# Edits to a nanobody against the NADH:ubiquinone oxidoreductase B8 subunit

The target is the NADH:ubiquinone oxidoreductase B8 subunit from Viridiplantae.

Target sequence: MAWRNSLSKSMQELRIHLCQTSAGSKGVRDFIVANYAEMKKANPHFPILIRECAGTEASLTARYDFGAEKSVNVQGATTGAVQQQLEQLILAGQSMPKSGE

Starting nanobody, numbered sequentially along the chain: EVQLVESGGGVVQPGGSLRLSCAASGFTISGTFMYWYRQAAGIERELIASIFDADIIFYADSVKGRFTISRDNSENTMYLQMNSLRAEDTGLYYCVKYKYGVSEDDDEDDAYHWGQGTLVTVSS

Predicted complex (target, then binder):
Amino acid sequence: MAWRNSLSKSMQELRIHLCQTSAGSKGVRDFIVANYAEMKKANPHFPILIRECAGTEASLTARYDFGAEKSVNVQGATTGAVQQQLEQLILAGQSMPKSGE
Amino acid sequence: EVQLVESGGGVVQPGGSLRLSCAASGFTISGTFMYWYRQAAGIERELIASIFDADIIFYADSVKGRFTISRDNSENTMYLQMNSLRAEDTGLYYCVKYKYGVSEDDDEDDAYHWGQGTLVTVSS
Repeated sequence: MAWRNSLSKSMQELRIHLCQTSAGSKGVRDFIVANYAEMKKANPHFPILIRECAGTEASLTARYDFGAEKSVNVQGATTGAVQQQLEQLILAGQSMPKSGE
Repeated sequence: EVQLVESGGGVVQPGGSLRLSCAASGFTISGTFMYWYRQAAGIERELIASIFDADIIFYADSVKGRFTISRDNSENTMYLQMNSLRAEDTGLYYCVKYKYGVSEDDDEDDAYHWGQGTLVTVSS
């Protein structure tokens, strides 16, 4: 709950890469089903980009201010592990320099 | 009980159009990934399109630019608009629903609910 409210405050964009059919993306697919609606509700203007590519490994990428990015591979991760990695990306953004926007 | 009922298949000439419908019951289509698969005779099933939200849409390269997936949440119905149809588009078209909550050790083939399919025949 608290982490969903922190998305737009910690980063400019979240990109999620996955394969729609592979077992290695199952945890990311389940994460999206369980959480996407609430993430959008808590962050109505925040870009959440879901990119599906055949054969791709599942990953989360945060874009921060000043062009900084951080990515984590979540291939084969459980739904809970995906959430934990997203929480780490949020935490990283909370300690980063912010623009005057 | 999850039910998926496809309709709209038929015989059409090359270059023609068809619109497929998938009426869903037993769940809300806006809450999960939905797919269109097709299967030509003697060929493995092919994922051709998926939708989760209005902005989360995938197309296979073989249909990109010709097919459009959409949904109507008030009717709990998913659609596939098929334009510029070709002979290679002939096949049985399935509506498919993703199953949430299956453990990582489960068989991937059991991760979906499948409709019975609607036949599309593109012939001159």

All structures and effects on binding are computational predictions, not measurements.

## Phe52Ile/Glu104Asn

This mutant is predicted to be strongly damaging relative to the starting design, the first parent sequence. In the parent, CDR2 Phe52 rests against target Ile32, Val33 and Tyr36, while CDR3 Glu104 has no stable contact. The mutant cannot be placed reliably on the target. Lost aromatic packing is a plausible cause, although the edits are not separated.

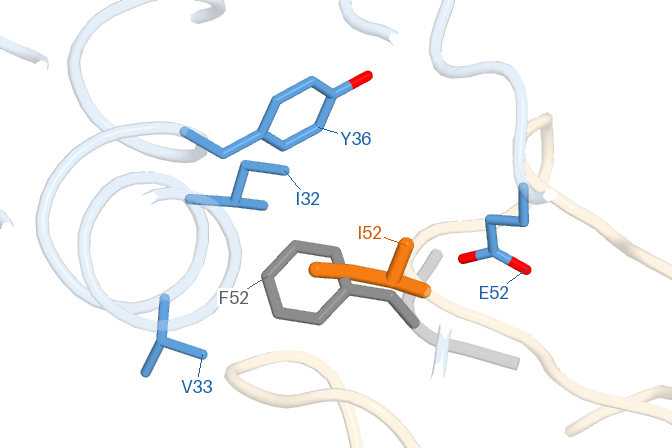
Phe52Ile, with the old side chain gray, the new one orange, and target Ile32, Val33, Tyr36 and Glu52 blue. Here and below, any dashes link polar atoms that lie close in one sampled model; the text goes by what most predictions agree on, which may be fewer bonds.

## Tyr100Arg

Tyr100Arg is predicted to be damaging. The CDR3 tyrosine lies on Asp30, Val33 and Ala34 of a target helix. Arginine could in principle pair with Asp30, but no dependable complex emerges, perhaps because its charge suits the neighbouring nonpolar surface poorly.

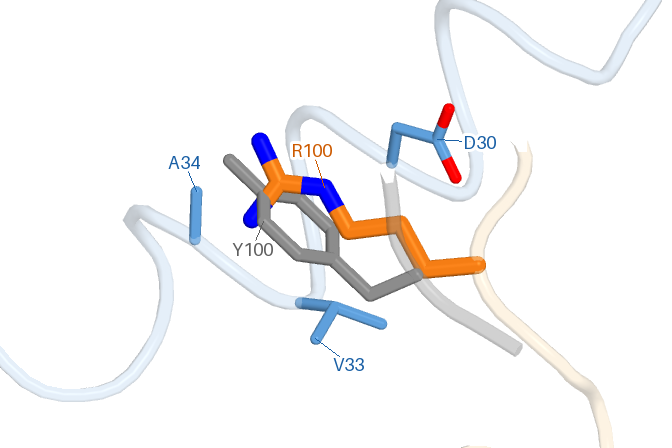
Tyr100Arg beside target Asp30, Val33 and Ala34.

## Ser50Arg/Phe58Arg

Together, these CDR2 edits are predicted to be severely damaging. Ser50 originally hydrogen-bonds to target Glu52, and Phe58 packs against the same residue. Despite the complementary charge, the mutant has no reliable binding mode, so two long cationic side chains may crowd this site.

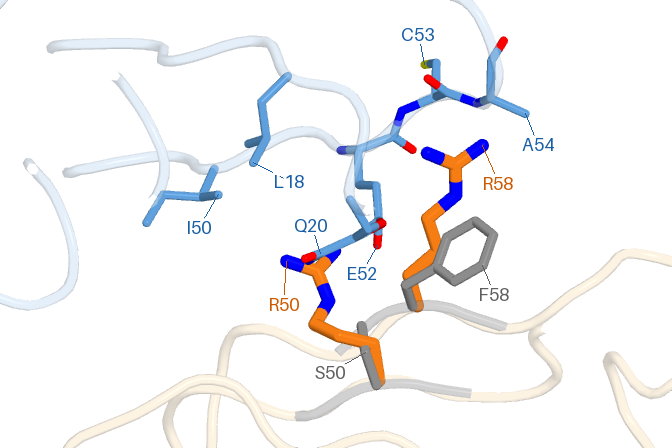
Ser50Arg/Phe58Arg laid onto the parent pose, near target Leu18, Gln20, Ile50 and Glu52.

## Ser50Gly/Lys99Arg

This pair is predicted to be strongly damaging. Glycine removes the hydroxyl that bonds to target Glu52. CDR3 Lys99 bonds to target Lys26 through its backbone, which arginine could also do. With the mutant's placement uncertain, neither edit can be singled out.

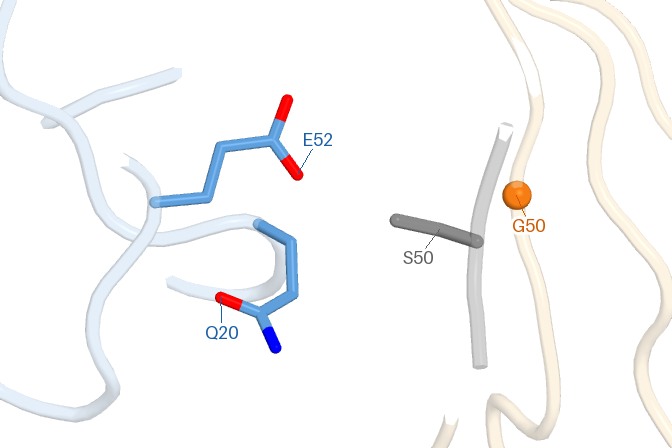
Ser50Gly with target Gln20 and Glu52.

## Glu104Pro

Glu104Pro is predicted to be tolerated, with essentially no change. Where glutamate has no persistent contact, proline grazes target Ala23 and Lys26. Binder Gly101 and Glu108 gain hydrogen bonds to target Asp30 and the Ala23 backbone, respectively, while binder Tyr98 loses its packing against Asp30. The edit is not kept.

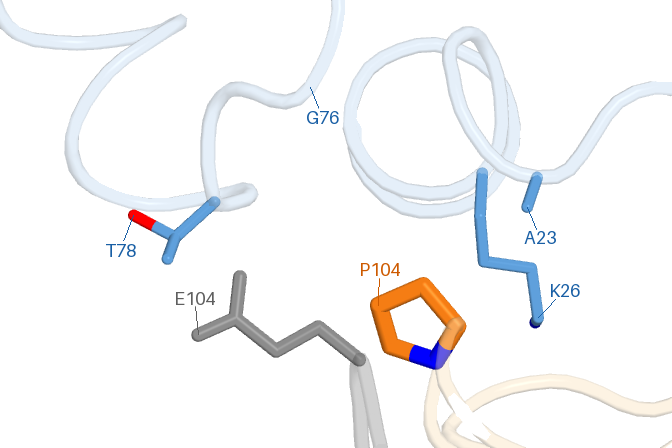
Glu104Pro near target Ala23 and Lys26.

## Tyr98Phe

Removing this CDR3 hydroxyl is predicted to be severely damaging. Tyr98 hydrogen-bonds to target Lys26 and Asp30 and packs against both, as well as Arg29 and Val33. Phenylalanine keeps the ring yet gives no trustworthy complex, suggesting that this charged stretch of helix needs a polar partner.

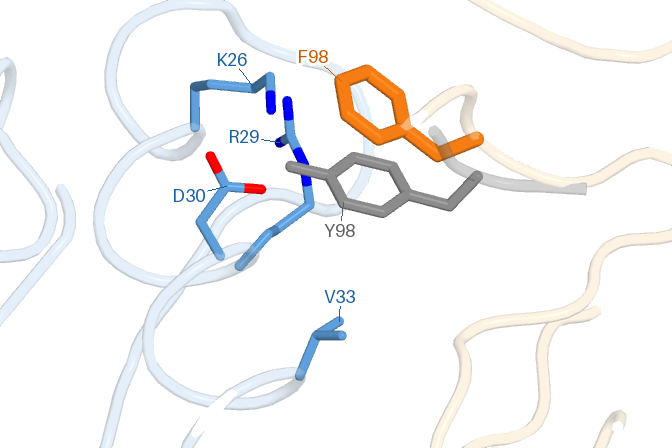
Tyr98Phe laid onto the parent pose, with target Lys26, Arg29, Asp30 and Val33.

## Tyr98Val

Valine at the same position is also predicted to be strongly damaging. Its short, nonpolar side chain cannot reproduce the hydrogen bonds to target Lys26 and Asp30, which may explain why the binding orientation is unresolved.

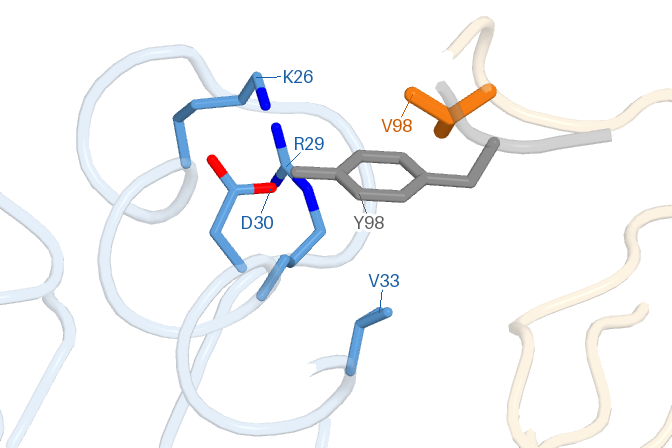
Tyr98Val superimposed on the parent pose, facing target Lys26, Arg29, Asp30 and Val33.

## Gly31Ile/Gly101His

Replacing both glycines is predicted to be highly damaging. CDR1 Gly31 sits at the edge of target Val33, and CDR3 Gly101 skims target Lys26 and Asp30. The mutant cannot be positioned with confidence. Added side chains could obstruct the approach to the helix or restrict either loop's conformation.

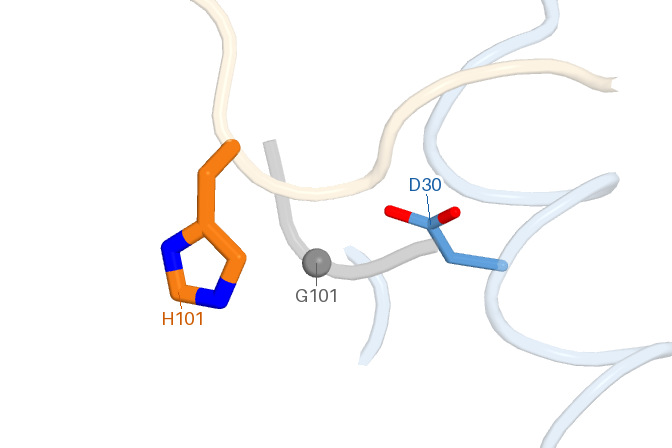
Gly101His laid onto the parent pose beside target Asp30.

## Ile56Tyr/Tyr98Gln

This mutant is predicted to be strongly damaging. CDR2 Ile56 normally packs against target Tyr36 and Ile50, where a tyrosine may be too large. Glutamine at 98 is polar but may not recover the bonds to target Lys26 and Asp30. No reliable structure distinguishes these possibilities.

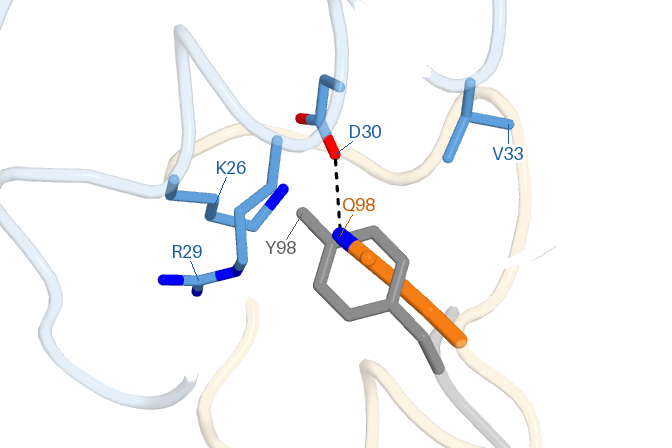
Tyr98Gln with target Lys26, Arg29, Asp30 and Val33.

## Phe33Ile/Tyr98Ser

The combination is predicted to be severely damaging. In the parent sequence, CDR1 Phe33 covers target Arg29, Ile32 and Val33, overlapping the patch under binder Tyr98. Shortening both side chains plausibly leaves the helix poorly engaged, and no well-defined complex results.

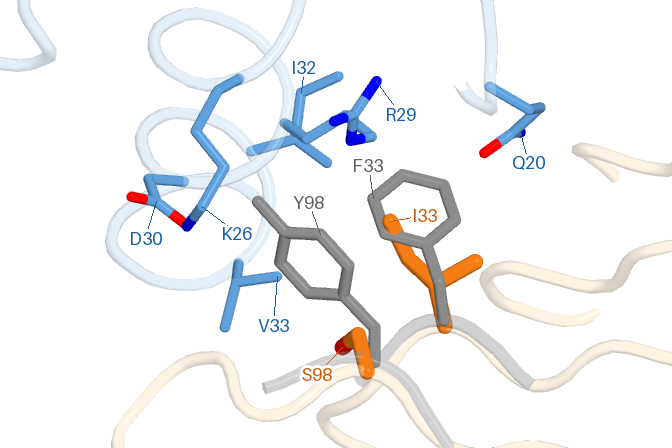
Phe33Ile/Tyr98Ser overlaid on the parent pose, near target Lys26, Arg29, Asp30, Ile32 and Val33.

## Phe33Trp

Phe33Trp is predicted to be strongly advantageous. Whereas phenylalanine contacts target Arg29, Ile32 and Val33, tryptophan keeps Ile32, reaches Leu18 and Gln20, and hydrogen-bonds to the Arg29 backbone. The larger indole appears to bridge the target's helix and strand while supplying an NH donor that phenylalanine lacks.

Elsewhere, binder Phe58 gains packing against target Ile50 and Arg51, and binder Ser50 loses its bond to target Glu52, which thus seems dispensable here. This mutant becomes the parent sequence.

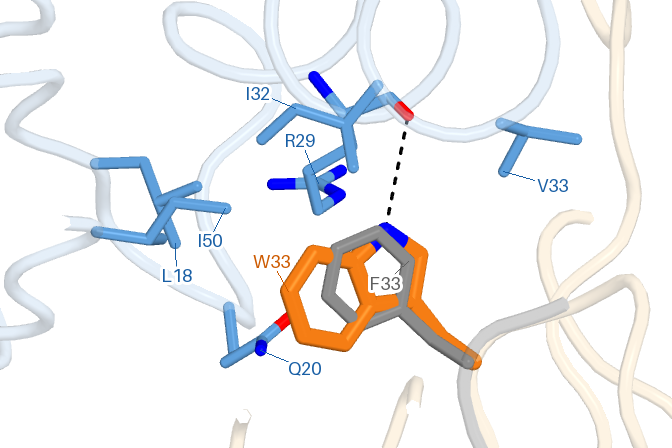
Phe33Trp among target Leu18, Gln20, Arg29, Ile32 and Val33.

## Phe52Tyr

Against the new parent sequence, Phe52Tyr is predicted to be damaging. The ring still meets target Ile32, Val33 and Tyr36, and the tyrosine adds a hydrogen bond to the Ile32 backbone. The backbone of binder Val102 also gains one to target Lys26. These contacts do not explain the decline, though burying a hydroxyl may cost more than its bond returns.

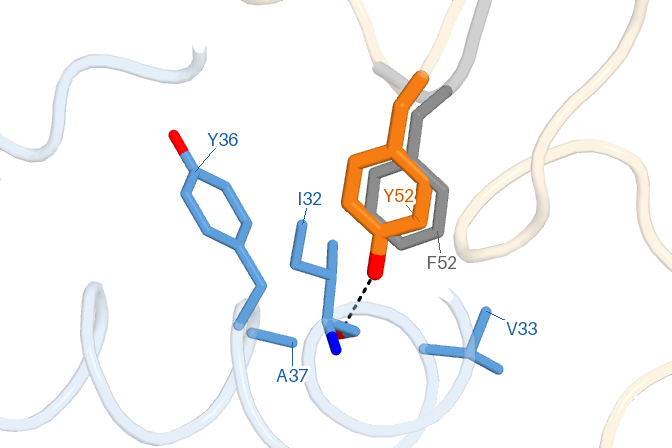
Phe52Tyr against target Ile32, Val33 and Tyr36.

## Tyr98Asp/Glu104Pro

These CDR3 edits are jointly predicted to be advantageous. Asp98 exchanges tyrosine's hydrogen bonds and packing for salt bridges with target Lys26 and Arg29, despite the like charge of nearby Asp30. Pro104 rests on target Ala23, where glutamate had no lasting contact.

Binder Trp33 shifts its packing from target Gln20 to Arg29. Binder Tyr35 moves its hydrogen bond to the backbone of target Gln20 and gains contact with Thr21, while binder Tyr100 leaves target Ala34.

Charge pairing is a plausible source of the gain, since Glu104Pro alone was neutral. That comparison lacked Trp33, however, so Asp98 is not isolated. Both edits join Phe33Trp in the parent sequence.

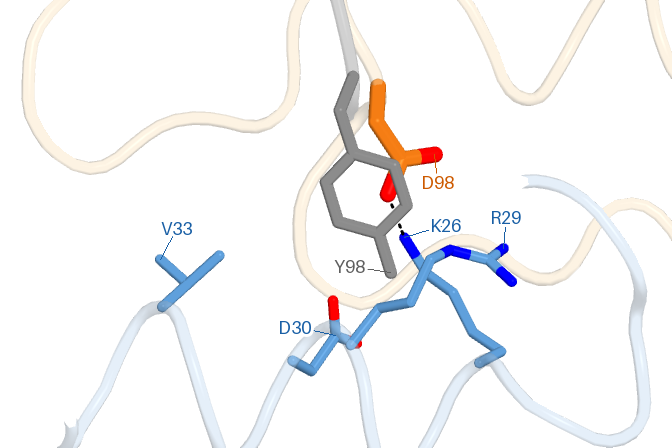
Tyr98Asp with target Lys26, Arg29, Asp30 and Val33.

## Trp33Tyr

Trp33Tyr is predicted to be severely damaging. The parent indole packs against target Leu18, Arg29 and Ile32 and bonds to the Arg29 backbone. Tyrosine yields no dependable complex, suggesting that its smaller ring and differently placed donor cannot serve both roles.

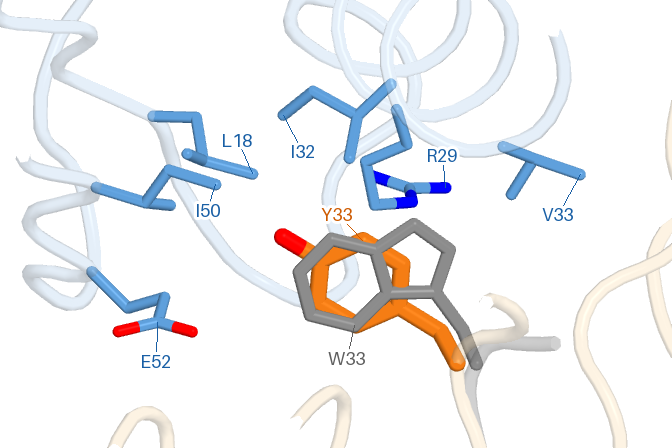
Trp33Tyr among target Leu18, Arg29, Ile32 and Val33.

## Phe58Asn/Asp105Phe

This mutant is predicted to be strongly damaging. Binder Phe58 spans target Gln20, Ile50, Arg51 and Glu52, and CDR3 Asp105 touches target Ala23. The mutant's position is uncertain. Lost coverage of the strand, added bulk at 105, or both could be responsible.

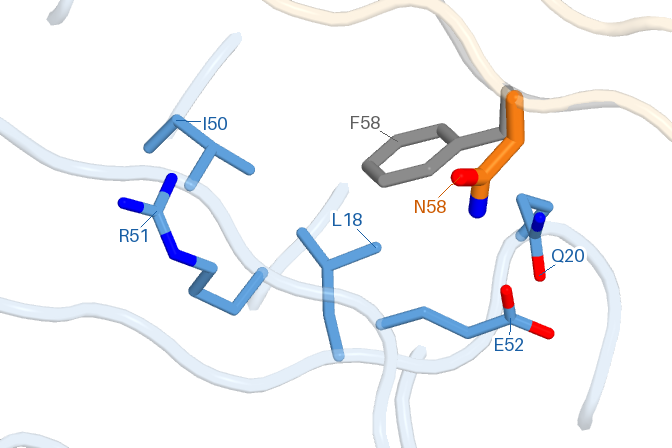
Phe58Asn laid onto the parent pose, with target Gln20, Ile50, Arg51 and Glu52.

## Ser103Tyr

Enlarging this CDR3 residue is predicted to be highly damaging. Serine only brushes target Ala23 and Lys26, so lost contacts hardly explain the absence of a reliable complex. A bulky ring may crowd the helix or reshape the loop.

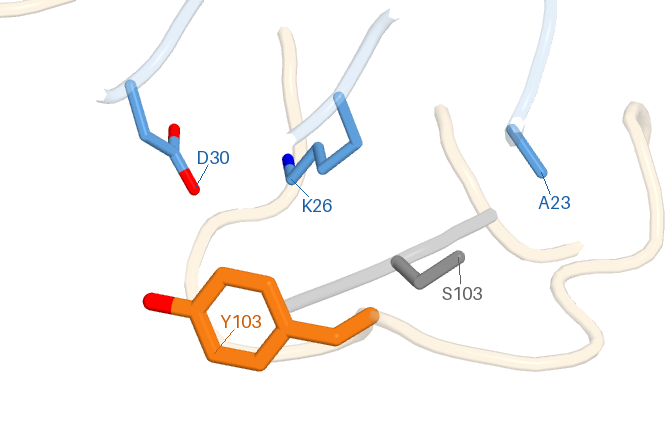
Ser103Tyr near target Ala23, Lys26 and Asp30.

## Asp53Glu

Asp53Glu in CDR2 is predicted to be tolerated, with no clear gain. The longer side chain turns a marginal contact with target Tyr36 into packing, and binder Asp55 gains a hydrogen bond to that tyrosine. Binder Asp98 loses its salt bridge to target Arg29, possibly offsetting these additions. The parent sequence is retained.

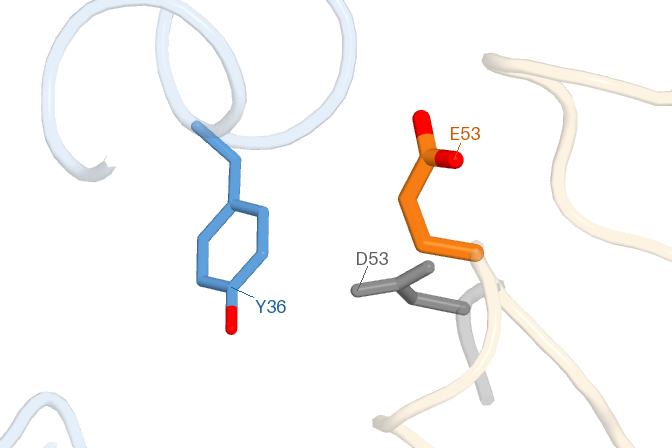
Asp53Glu beside target Tyr36.

## Asp55Glu/Tyr100Ile

The pair is predicted to be damaging. Direct contacts change little: CDR2 residue 55 still grazes target Tyr36, and Ile100 still covers target Asp30 and Val33. Further away, binder Trp33 trades target Leu18 for Gln20, and binder Tyr35 loses target Thr21 and the Gln20 backbone. Tyr35 and binder Ser50 now bond to the Gln20 side chain. This rearrangement may reflect a poorer fit, but cannot be assigned to either edit.

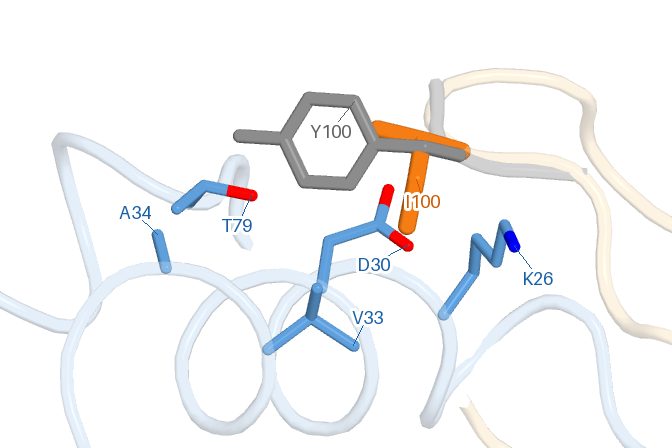
Tyr100Ile with target Asp30, Val33 and Ala34.

## Tyr35Ser/Asp55Tyr

This mutant is predicted to be strongly damaging. CDR1 Tyr35 packs against target Gln20 and Thr21 and bonds to the Gln20 backbone, probably beyond serine's reach. Tyrosine at 55 adds bulk where aspartate scarcely meets target Tyr36. No reliable complex is obtained, and either change could contribute.

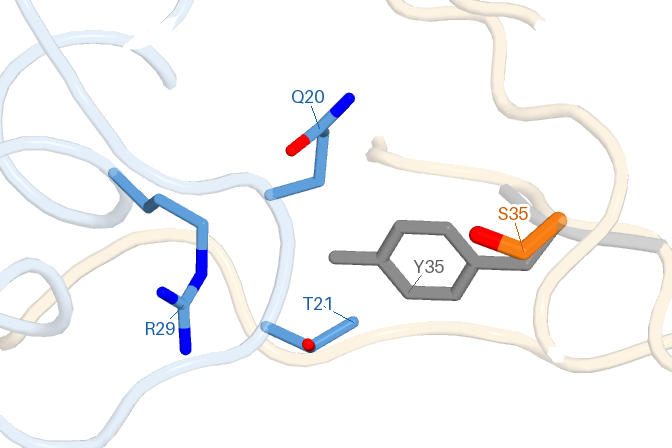
Tyr35Ser overlaid on the parent pose, near target Gln20, Thr21 and Arg29.

## Phe33Trp/Tyr98Asp/Glu104Pro

The best design overall carries these three edits, which together are predicted to be strongly advantageous over the start. Its interface is modelled with confidence.

Final sequence: EVQLVESGGGVVQPGGSLRLSCAASGFTISGTWMYWYRQAAGIERELIASIFDADIIFYADSVKGRFTISRDNSENTMYLQMNSLRAEDTGLYYCVKDKYGVSPDDDEDDAYHWGQGTLVTVSS

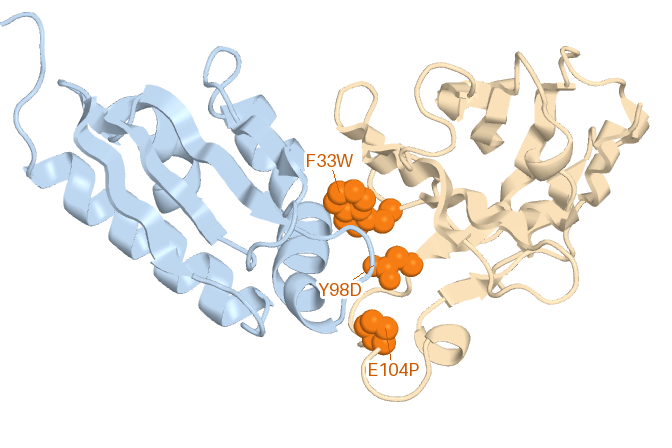
The final complex, with the target pale blue, the binder pale orange, and the Trp33, Asp98 and Pro104 side chains as orange spheres.

The predictions favor a largely aromatic core over the target's helix and adjacent strands. Binder position 33 prefers tryptophan, which combines packing against target Leu18 and Ile32 with a bond to the Arg29 backbone. Binder Phe52, Ile56 and Phe58 cover the surface from target Val33 and Tyr36 to the Ile50–Glu52 strand. Tyrosines at 35 and 100 engage the target's Gln20–Thr21 loop and its helix, respectively. Support for binder positions 35, 56 and 58 rests on contacts and paired edits only.

At binder position 98, the predictions favor a polar partner for target Lys26, with the best result from an aspartate that also reaches Arg29, accompanied by binder Pro104. They disfavor nonpolar residues at 98, tyrosine at 33, 52 or 103, and arginine at 100. Paired edits also caution against arginines at 50 and 58 and against enlarging Gly31 and Gly101. An extra hydrogen bond alone is no assurance of better predicted binding.